# Fitting a nanobody to the strands of a DUF2442 domain

The chemical problem at this site is that greasy side chains sit among charged and polar ones, mostly on beta strands. A binder has to cover nonpolar surface without leaving polar groups buried and unpaired.

The target is a DUF2442 domain-containing protein from Bacteroidota: MKFTETILDDEVKPVKVVKAELLSDFKIFLIFDDSHQQIVDFYDFLRFSKHESTRKFLNPALFQNFSIVNGNLNWNDYEMCFPIWDLYIGNIVK

The starting binder is a 121-residue nanobody: EVQLVESGGGLVQPGGSLRLSCAASGSLSNIIFKAWYRQAPGKGRELVAGIFSSGDLVYADSVKGRFTISRDNAKNTLYLQMNSLRPEDTAVYYCAFLELLDDYGDQYEYWGQGTLVTVSS

Numbering runs sequentially along each chain, not by an antibody scheme, and mutations are always on the binder. Every structure and every effect on binding here is a computational judgment, not a measurement.

## The CDR loops facing the strands

Trial 1 changes aspartate 102 to asparagine and glutamine 107 to histidine in CDR3. Their original contacts are unknown, since the start cannot be placed reliably. One would expect this variant to bind more tightly, and it becomes the running best. His107 lies against target Val18 while Asn102 finds no lasting partner, though either mutation could be responsible.

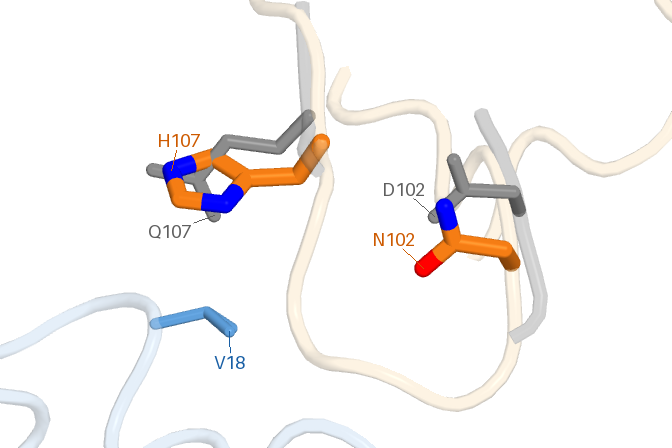
Glutamine 107 to histidine and aspartate 102 to asparagine near target Val18, with old side chains gray, new ones orange and target residues blue. Only one of the repeated predictions is pictured each time, with dashes for its possible hydrogen bonds; the text goes by what most predictions agree on, which may be fewer bonds.

Trial 2 changes aspartate 56 to asparagine and leucine 57 to isoleucine in CDR2. Asp56 hydrogen-bonds to target Gln37; Leu57 has no stable contact. The pair seems to diminish predicted affinity and is dropped. The binding mode becomes uncertain, so contacts offer no explanation.

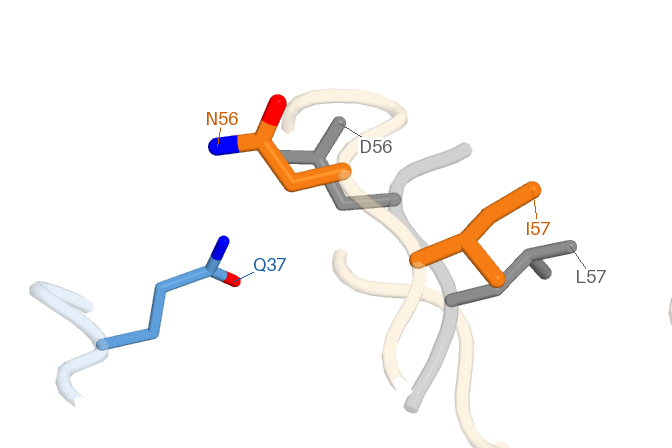
Aspartate 56 to asparagine and leucine 57 to isoleucine near target Gln37.

Trial 3 changes phenylalanine 33 to methionine in CDR1 and leucine 100 to valine in CDR3. Phe33 rests on target Phe29 and Ile31, and Leu100 grazes target Asp33 and Ser35. This binder badly underperforms the running best in the model. No dependable placement emerges, perhaps because both replacements offer less nonpolar surface.

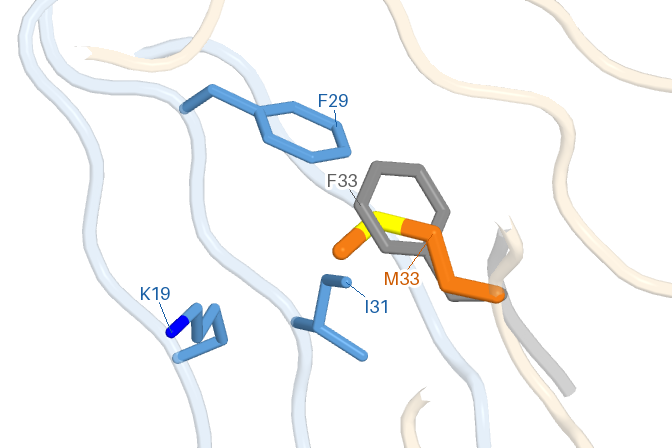
Phenylalanine 33 to methionine, overlaid on the earlier pose, with target Lys19, Phe29 and Ile31.

Trial 4 changes phenylalanine 52 to glycine in CDR2 and glutamate 99 to lysine in CDR3. Phe52 covers target Phe29, Ile31 and Gln37; Glu99 has no steady partner. Predicted binding goes sharply up, and both mutations carry forward. Gly52 only skims target Gln37, and Lys99 stays unengaged. Leu100 settles onto target Asp33, but Asp56 loses its hydrogen bond, Leu98 leaves target Ile31, and Glu109 stops lying against target Lys19. These contacts hardly explain the gain; relief of crowding or the charge reversal might.

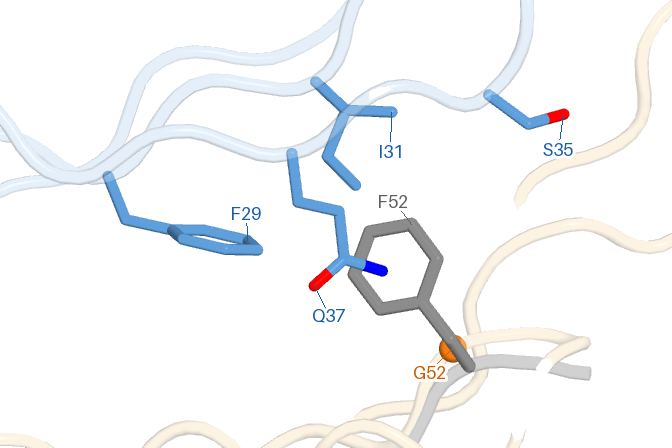
Phenylalanine 52 to glycine beside target Phe29, Ile31, Ser35 and Gln37.

Trial 5 changes isoleucine 32 to valine, phenylalanine 33 to serine and tyrosine 104 to arginine. Ile32 contacts target Ser35, Phe33 covers target Phe29 and Ile31, and Tyr104 has a backbone hydrogen bond with target Lys16. The variant is expected to bind much more weakly. Val32 keeps its contact and Ser33 hydrogen-bonds to target Gln37, but Ser33 misses target Phe29 and Arg104 loses the backbone bond. The pose shifts, breaking framework Asp61's backbone bond to target Leu23, which suggests a disturbance across the interface.

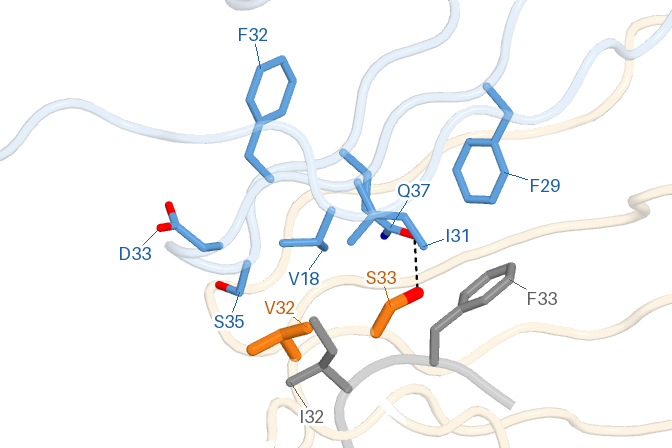
Phenylalanine 33 to serine and isoleucine 32 to valine near target Phe29, Ile31, Ser35 and Gln37.

Trial 6 changes aspartate 56 to arginine, leucine 98 to asparagine and leucine 100 to isoleucine. The old residues brush target Gln37, lean on target Lys19 and contact target Asp33, respectively. The set seems to cut computed affinity severely. With no reliable pose, the cause stays open.

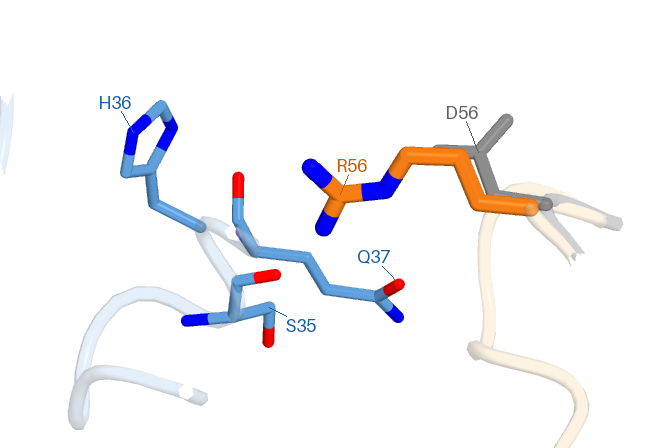
Aspartate 56 to arginine, overlaid on the earlier pose, with target Ser35, His36 and Gln37.

Trial 7 changes tyrosine 59 to lysine in CDR2 and leucine 98 to glycine in CDR3. Tyr59 grazes target Leu23, and Leu98 lies along target Lys19. This binder is predicted to fall far short of the running best. Its placement is uncertain. Lysine's long carbon chain is a reasonable partner for leucine, and glycine would leave it uncovered.

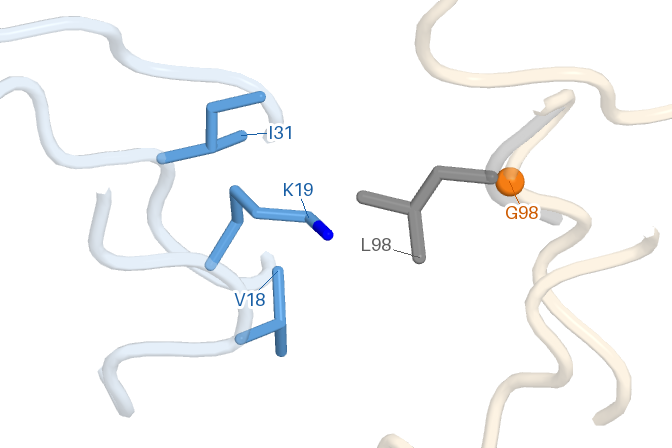
Leucine 98 to glycine, overlaid on the earlier pose, with target Val18, Lys19 and Ile31.

## CDR2 and its neighbors around target Phe29

Trial 8 changes glycine 52 to leucine, aspartate 56 to asparagine and glutamate 109 to aspartate. Gly52 and Asp56 only skim target Gln37, while Glu109 forms a salt bridge with target Lys19. Modelled binding goes up, making this the running best. Leu52 reaches target Phe29, Ile31 and Gln37, Asn56 nestles against and hydrogen-bonds to that glutamine, and Asp109 keeps the salt bridge. Leucine plausibly fills the space without phenylalanine's bulk, though the credit is shared. Asn56 also appeared in trial 2, so its effect may depend on its neighbors.

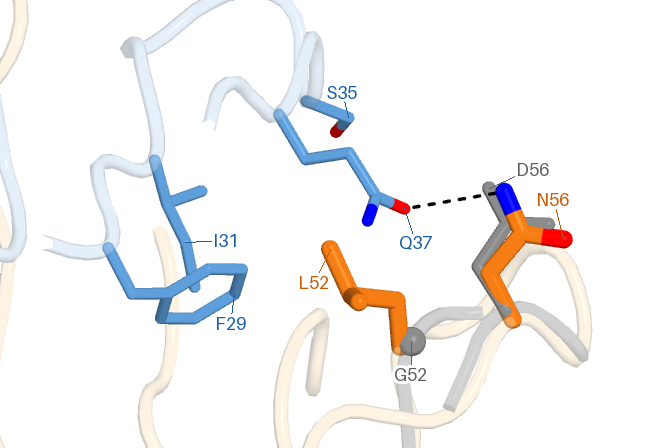
Glycine 52 to leucine and aspartate 56 to asparagine with target Phe29, Ile31, Ser35 and Gln37.

Trial 9 changes valine 58 to leucine and tyrosine 59 to phenylalanine. Val58 sits against target Leu23 and Phe29, and Tyr59 grazes that leucine. One would expect far weaker binding than the running best. Both replacements keep those contacts, but Asn56 no longer nestles against target Gln37. A larger residue at 58 may nudge CDR2 out of position.

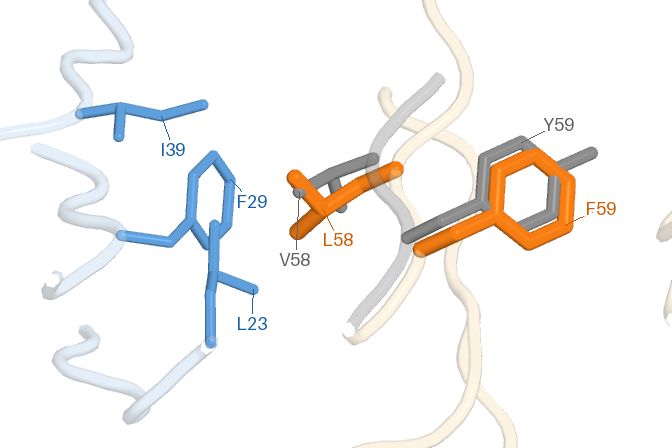
Valine 58 to leucine and tyrosine 59 to phenylalanine near target Leu23, Phe29 and Ile39.

Trial 10 changes valine 58 to methionine, aspartate 103 to tyrosine and histidine 107 to isoleucine. Val58 meets target Leu23 and Phe29, Asp103 has no steady contact, and His107 both touches target Val18 and hydrogen-bonds to its backbone. Predicted affinity seems to drop steeply. No pose is trustworthy, but isoleucine's side chain cannot hydrogen-bond, and methionine may crowd position 58.

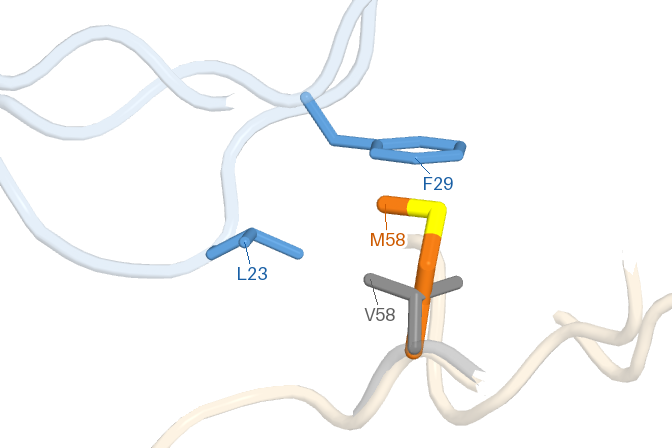
Valine 58 to methionine, overlaid on the earlier pose, with target Leu23 and Phe29.

Trial 11 changes phenylalanine 33 to isoleucine and leucine 52 to phenylalanine. Both old residues cover target Phe29 and Ile31, and Leu52 also meets target Gln37. The binder greatly underperforms the running best in the prediction. It cannot be placed with confidence, suggesting that shape matters here beyond hydrophobicity.

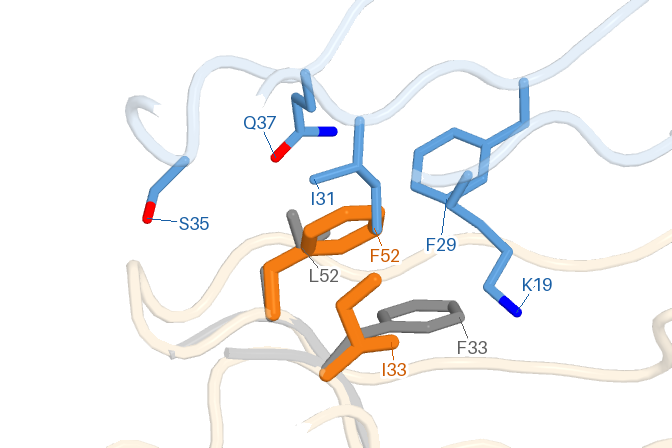
Leucine 52 to phenylalanine and phenylalanine 33 to isoleucine, overlaid on the earlier pose, near target Phe29, Ile31 and Gln37.

Trial 12 changes phenylalanine 33 to methionine, tyrosine 59 to phenylalanine and histidine 107 to phenylalanine. The old residues engage target Phe29 and Ile31, Leu23 (lightly) and Val18, respectively. Computed binding goes down. Met33 adds target Lys19 to its contacts, Phe59 still grazes target Leu23, and Phe107 adds target Asp33. However, the hydrogen bonds from positions 56, 104 and 107 disappear and Leu100 leaves target Asp33, probably outweighing the extra packing.

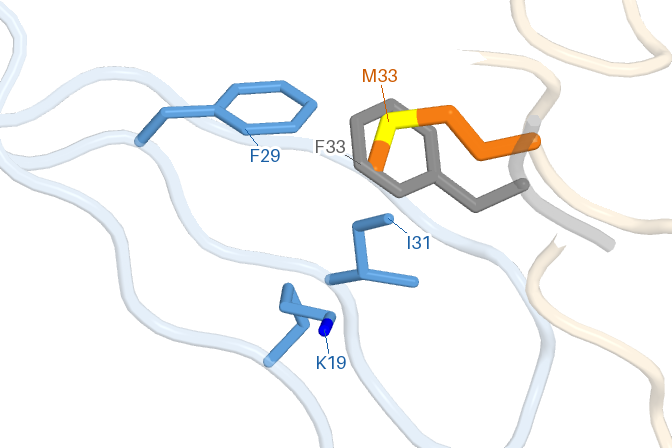
Phenylalanine 33 to methionine with target Lys19, Phe29 and Ile31.

Trial 13 changes leucine 52 to aspartate and histidine 107 to isoleucine. Leu52 spans target Phe29, Ile31 and Gln37; His107 bonds to the backbone of target Val18. The variant is expected to bind far less tightly. Asp52 hydrogen-bonds to target Gln37, which Asn56 loses, and leaves the greasy pair. Ile107 touches target Val18 without bonding, framework Tyr37 loses its bond to target Lys19, and binder Lys64 nears the like-charged target Lys27. A charge beside a nonpolar patch is likely part of the cost.

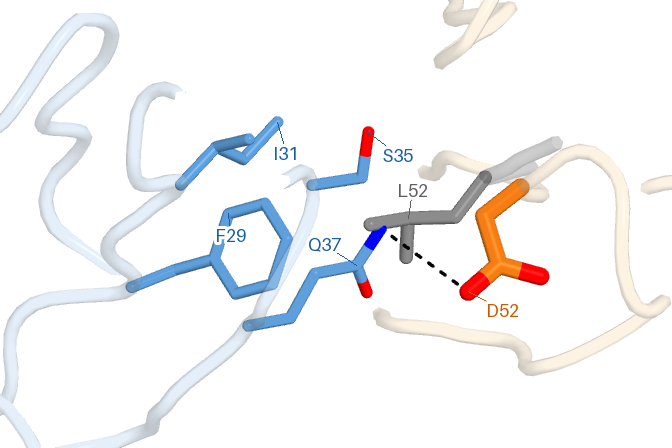
Leucine 52 to aspartate with target Phe29, Ile31, Ser35 and Gln37.

Trial 14 changes isoleucine 32 to serine, leucine 52 to isoleucine and tyrosine 59 to histidine. Ile32 lightly touches target Val18, Ile31, Phe32 and Ser35; Leu52 covers target Phe29, Ile31 and Gln37; Tyr59 grazes target Leu23. These mutations seem to lower modelled affinity. Ser32 retains only some light contacts and His59 changes little. Ile52 misses target Ile31 and Asn56 loses its hydrogen bond, so earlier branching at 52 may fit less well.

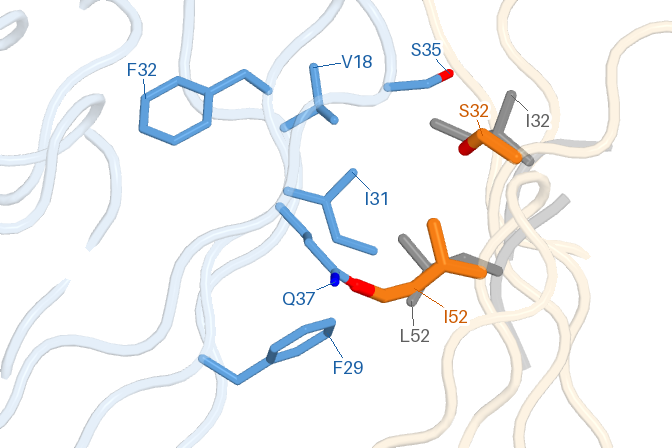
Leucine 52 to isoleucine and isoleucine 32 to serine near target Phe29, Ile31, Ser35 and Gln37.

## The flanks, from target Lys16 to Leu23

Trial 15 changes phenylalanine 33 to glycine, serine 54 to asparagine and tyrosine 104 to phenylalanine. Phe33 rests on target Phe29 and Ile31, Ser54 skims target Gln37, and Tyr104 has its backbone bond with target Lys16. This binder is predicted to trail the running best. Asn54 and Phe104 preserve their contacts, so that bond needs no hydroxyl. Gly33 has no steady contact, Leu98 replaces Leu52 on target Ile31, and binder Tyr37 and Asn56 lose hydrogen bonds. Repacking may only partly make up for the missing ring.

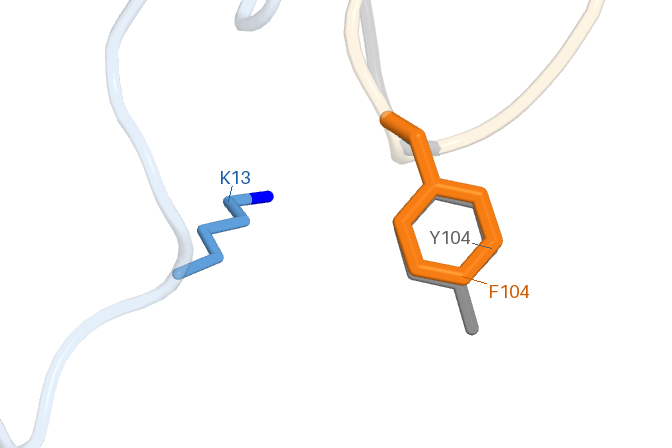
Tyrosine 104 to phenylalanine with target Lys13.

Trial 16 changes valine 58 to tyrosine and tyrosine 59 to arginine. Val58 contacts target Leu23 and Phe29, and Tyr59 brushes the former. Predicted binding goes far down. Tyr58 also reaches target Ile39, while Arg59 has no lasting contact. Leu52 leaves target Phe29 and Asn56 loses its hydrogen bond, again consistent with too much bulk at 58.

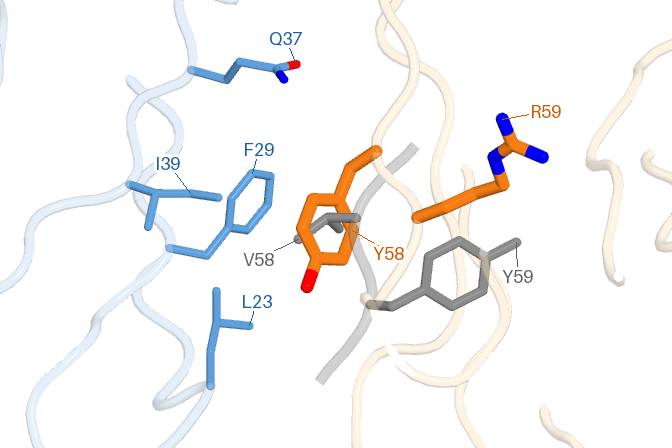
Valine 58 to tyrosine and tyrosine 59 to arginine near target Leu23, Phe29, Gln37 and Ile39.

Trial 17 changes lysine 34 to glutamate in CDR1, plus leucine 100 to phenylalanine and tyrosine 108 to proline in CDR3. Only Leu100 has steady contacts, with target Val18 and Asp33. One would expect much weaker binding. None of the new residues holds onto the target, the pose shifts, and binder Tyr37 and Asn56 lose hydrogen bonds. The ring or the proline could be reshaping CDR3.

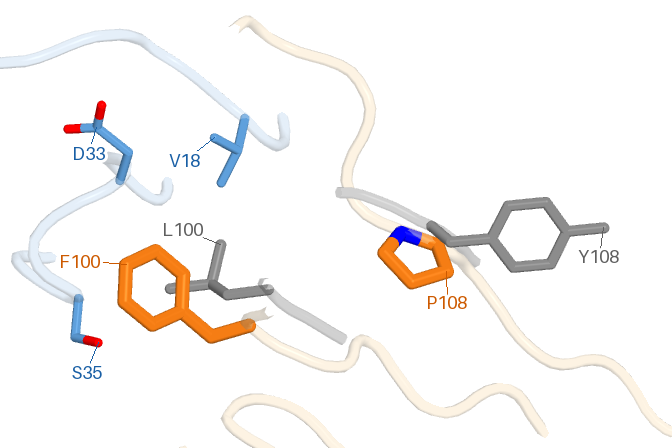
Leucine 100 to phenylalanine and tyrosine 108 to proline near target Val18, Asp33 and Ser35.

Trial 18 changes isoleucine 32 to alanine and leucine 100 to phenylalanine. Ile32 grazes target Val18, Ile31, Phe32 and Ser35, while Leu100 lies against target Val18 and Asp33. The pair seems to reduce predicted affinity greatly. The binding mode is unresolved; a poor fit for Phe100 would agree with trial 17.

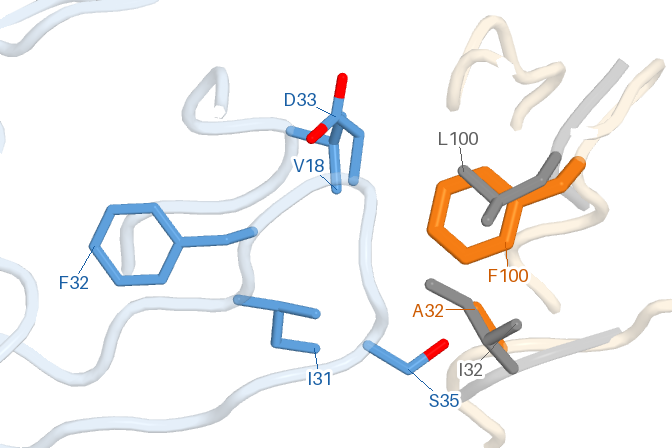
Leucine 100 to phenylalanine and isoleucine 32 to alanine, overlaid on the earlier pose, near target Val18, Ile31, Asp33 and Ser35.

Trial 19 changes leucine 52 to glutamine, tyrosine 59 to methionine and leucine 98 to phenylalanine. Leu52 covers target Phe29, Ile31 and Gln37, Tyr59 grazes target Leu23, and Leu98 leans on target Lys19. The modelled binder falls well below the running best. Met59 changes little, and Phe98 adds target Val18 and Ile31, but binder Tyr37 loses its bond to target Lys19. Like aspartate, Gln52 leaves the greasy pair and bonds to target Gln37 while Asn56 lets go, suggesting that polar residues here compete with Asn56.

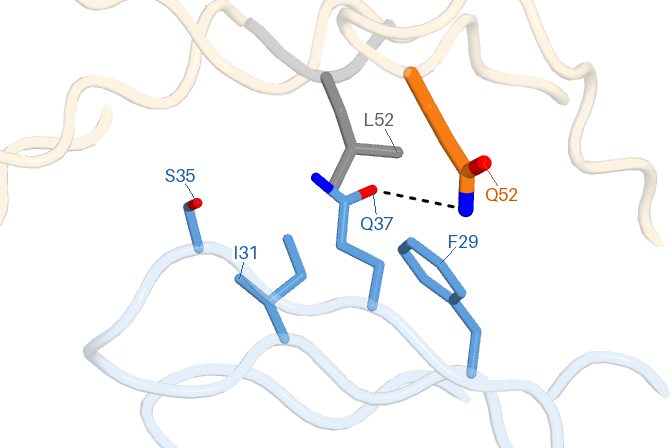
Leucine 52 to glutamine with target Phe29, Ile31, Ser35 and Gln37.

## The interface as a whole

The best design overall comes from trial 8: EVQLVESGGGLVQPGGSLRLSCAASGSLSNIIFKAWYRQAPGKGRELVAGILSSGNLVYADSVKGRFTISRDNAKNTLYLQMNSLRPEDTAVYYCAFLKLLNDYGDHYDYWGQGTLVTVSS

It differs from the start by Leu52, Asn56, Lys99, Asn102, His107 and Asp109. Its interface is confidently modelled, and its predicted binding is far better than the start's.

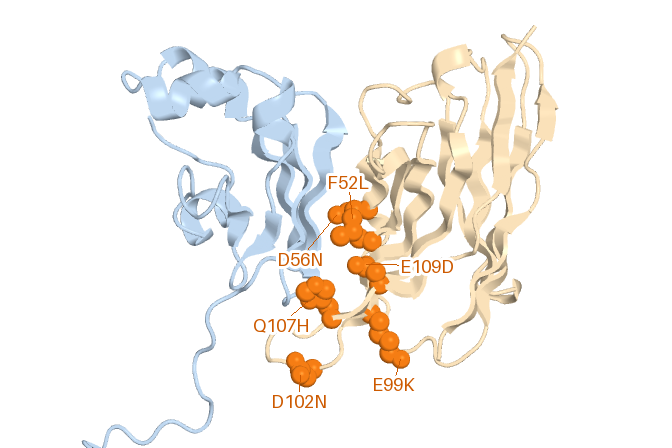
The final complex, with the target pale blue, the binder pale orange and side chains that differ from the start as orange spheres.

No mutation is tested alone, so these preferences are inferences. Over target Leu23, Phe29 and Ile31, the predictions favor fitted nonpolar side chains: aromatic Phe33, medium-sized Leu52 and compact Val58. They also favor Leu98 along target Lys19 and Leu100 against target Val18 and Asp33.

Around that core, they favor specific polar partners: Asn56 for target Gln37, His107 for the backbone of target Val18, Tyr104's backbone bond with target Lys16, and an acid at 109 for target Lys19. The unmutated framework contributes too. Binder Tyr37 hydrogen-bonds to target Lys19 and Glu21, Leu47 rests on that glutamate, and Asp61 bonds to target Ser24 and the Leu23 backbone while forming a salt bridge with target Lys27.

The predictions argue against enlarging 58, putting polar or aromatic side chains at 52, replacing Phe33 or either CDR3 leucine at 98 and 100, and trading His107's hydrogen bond for nonpolar contact.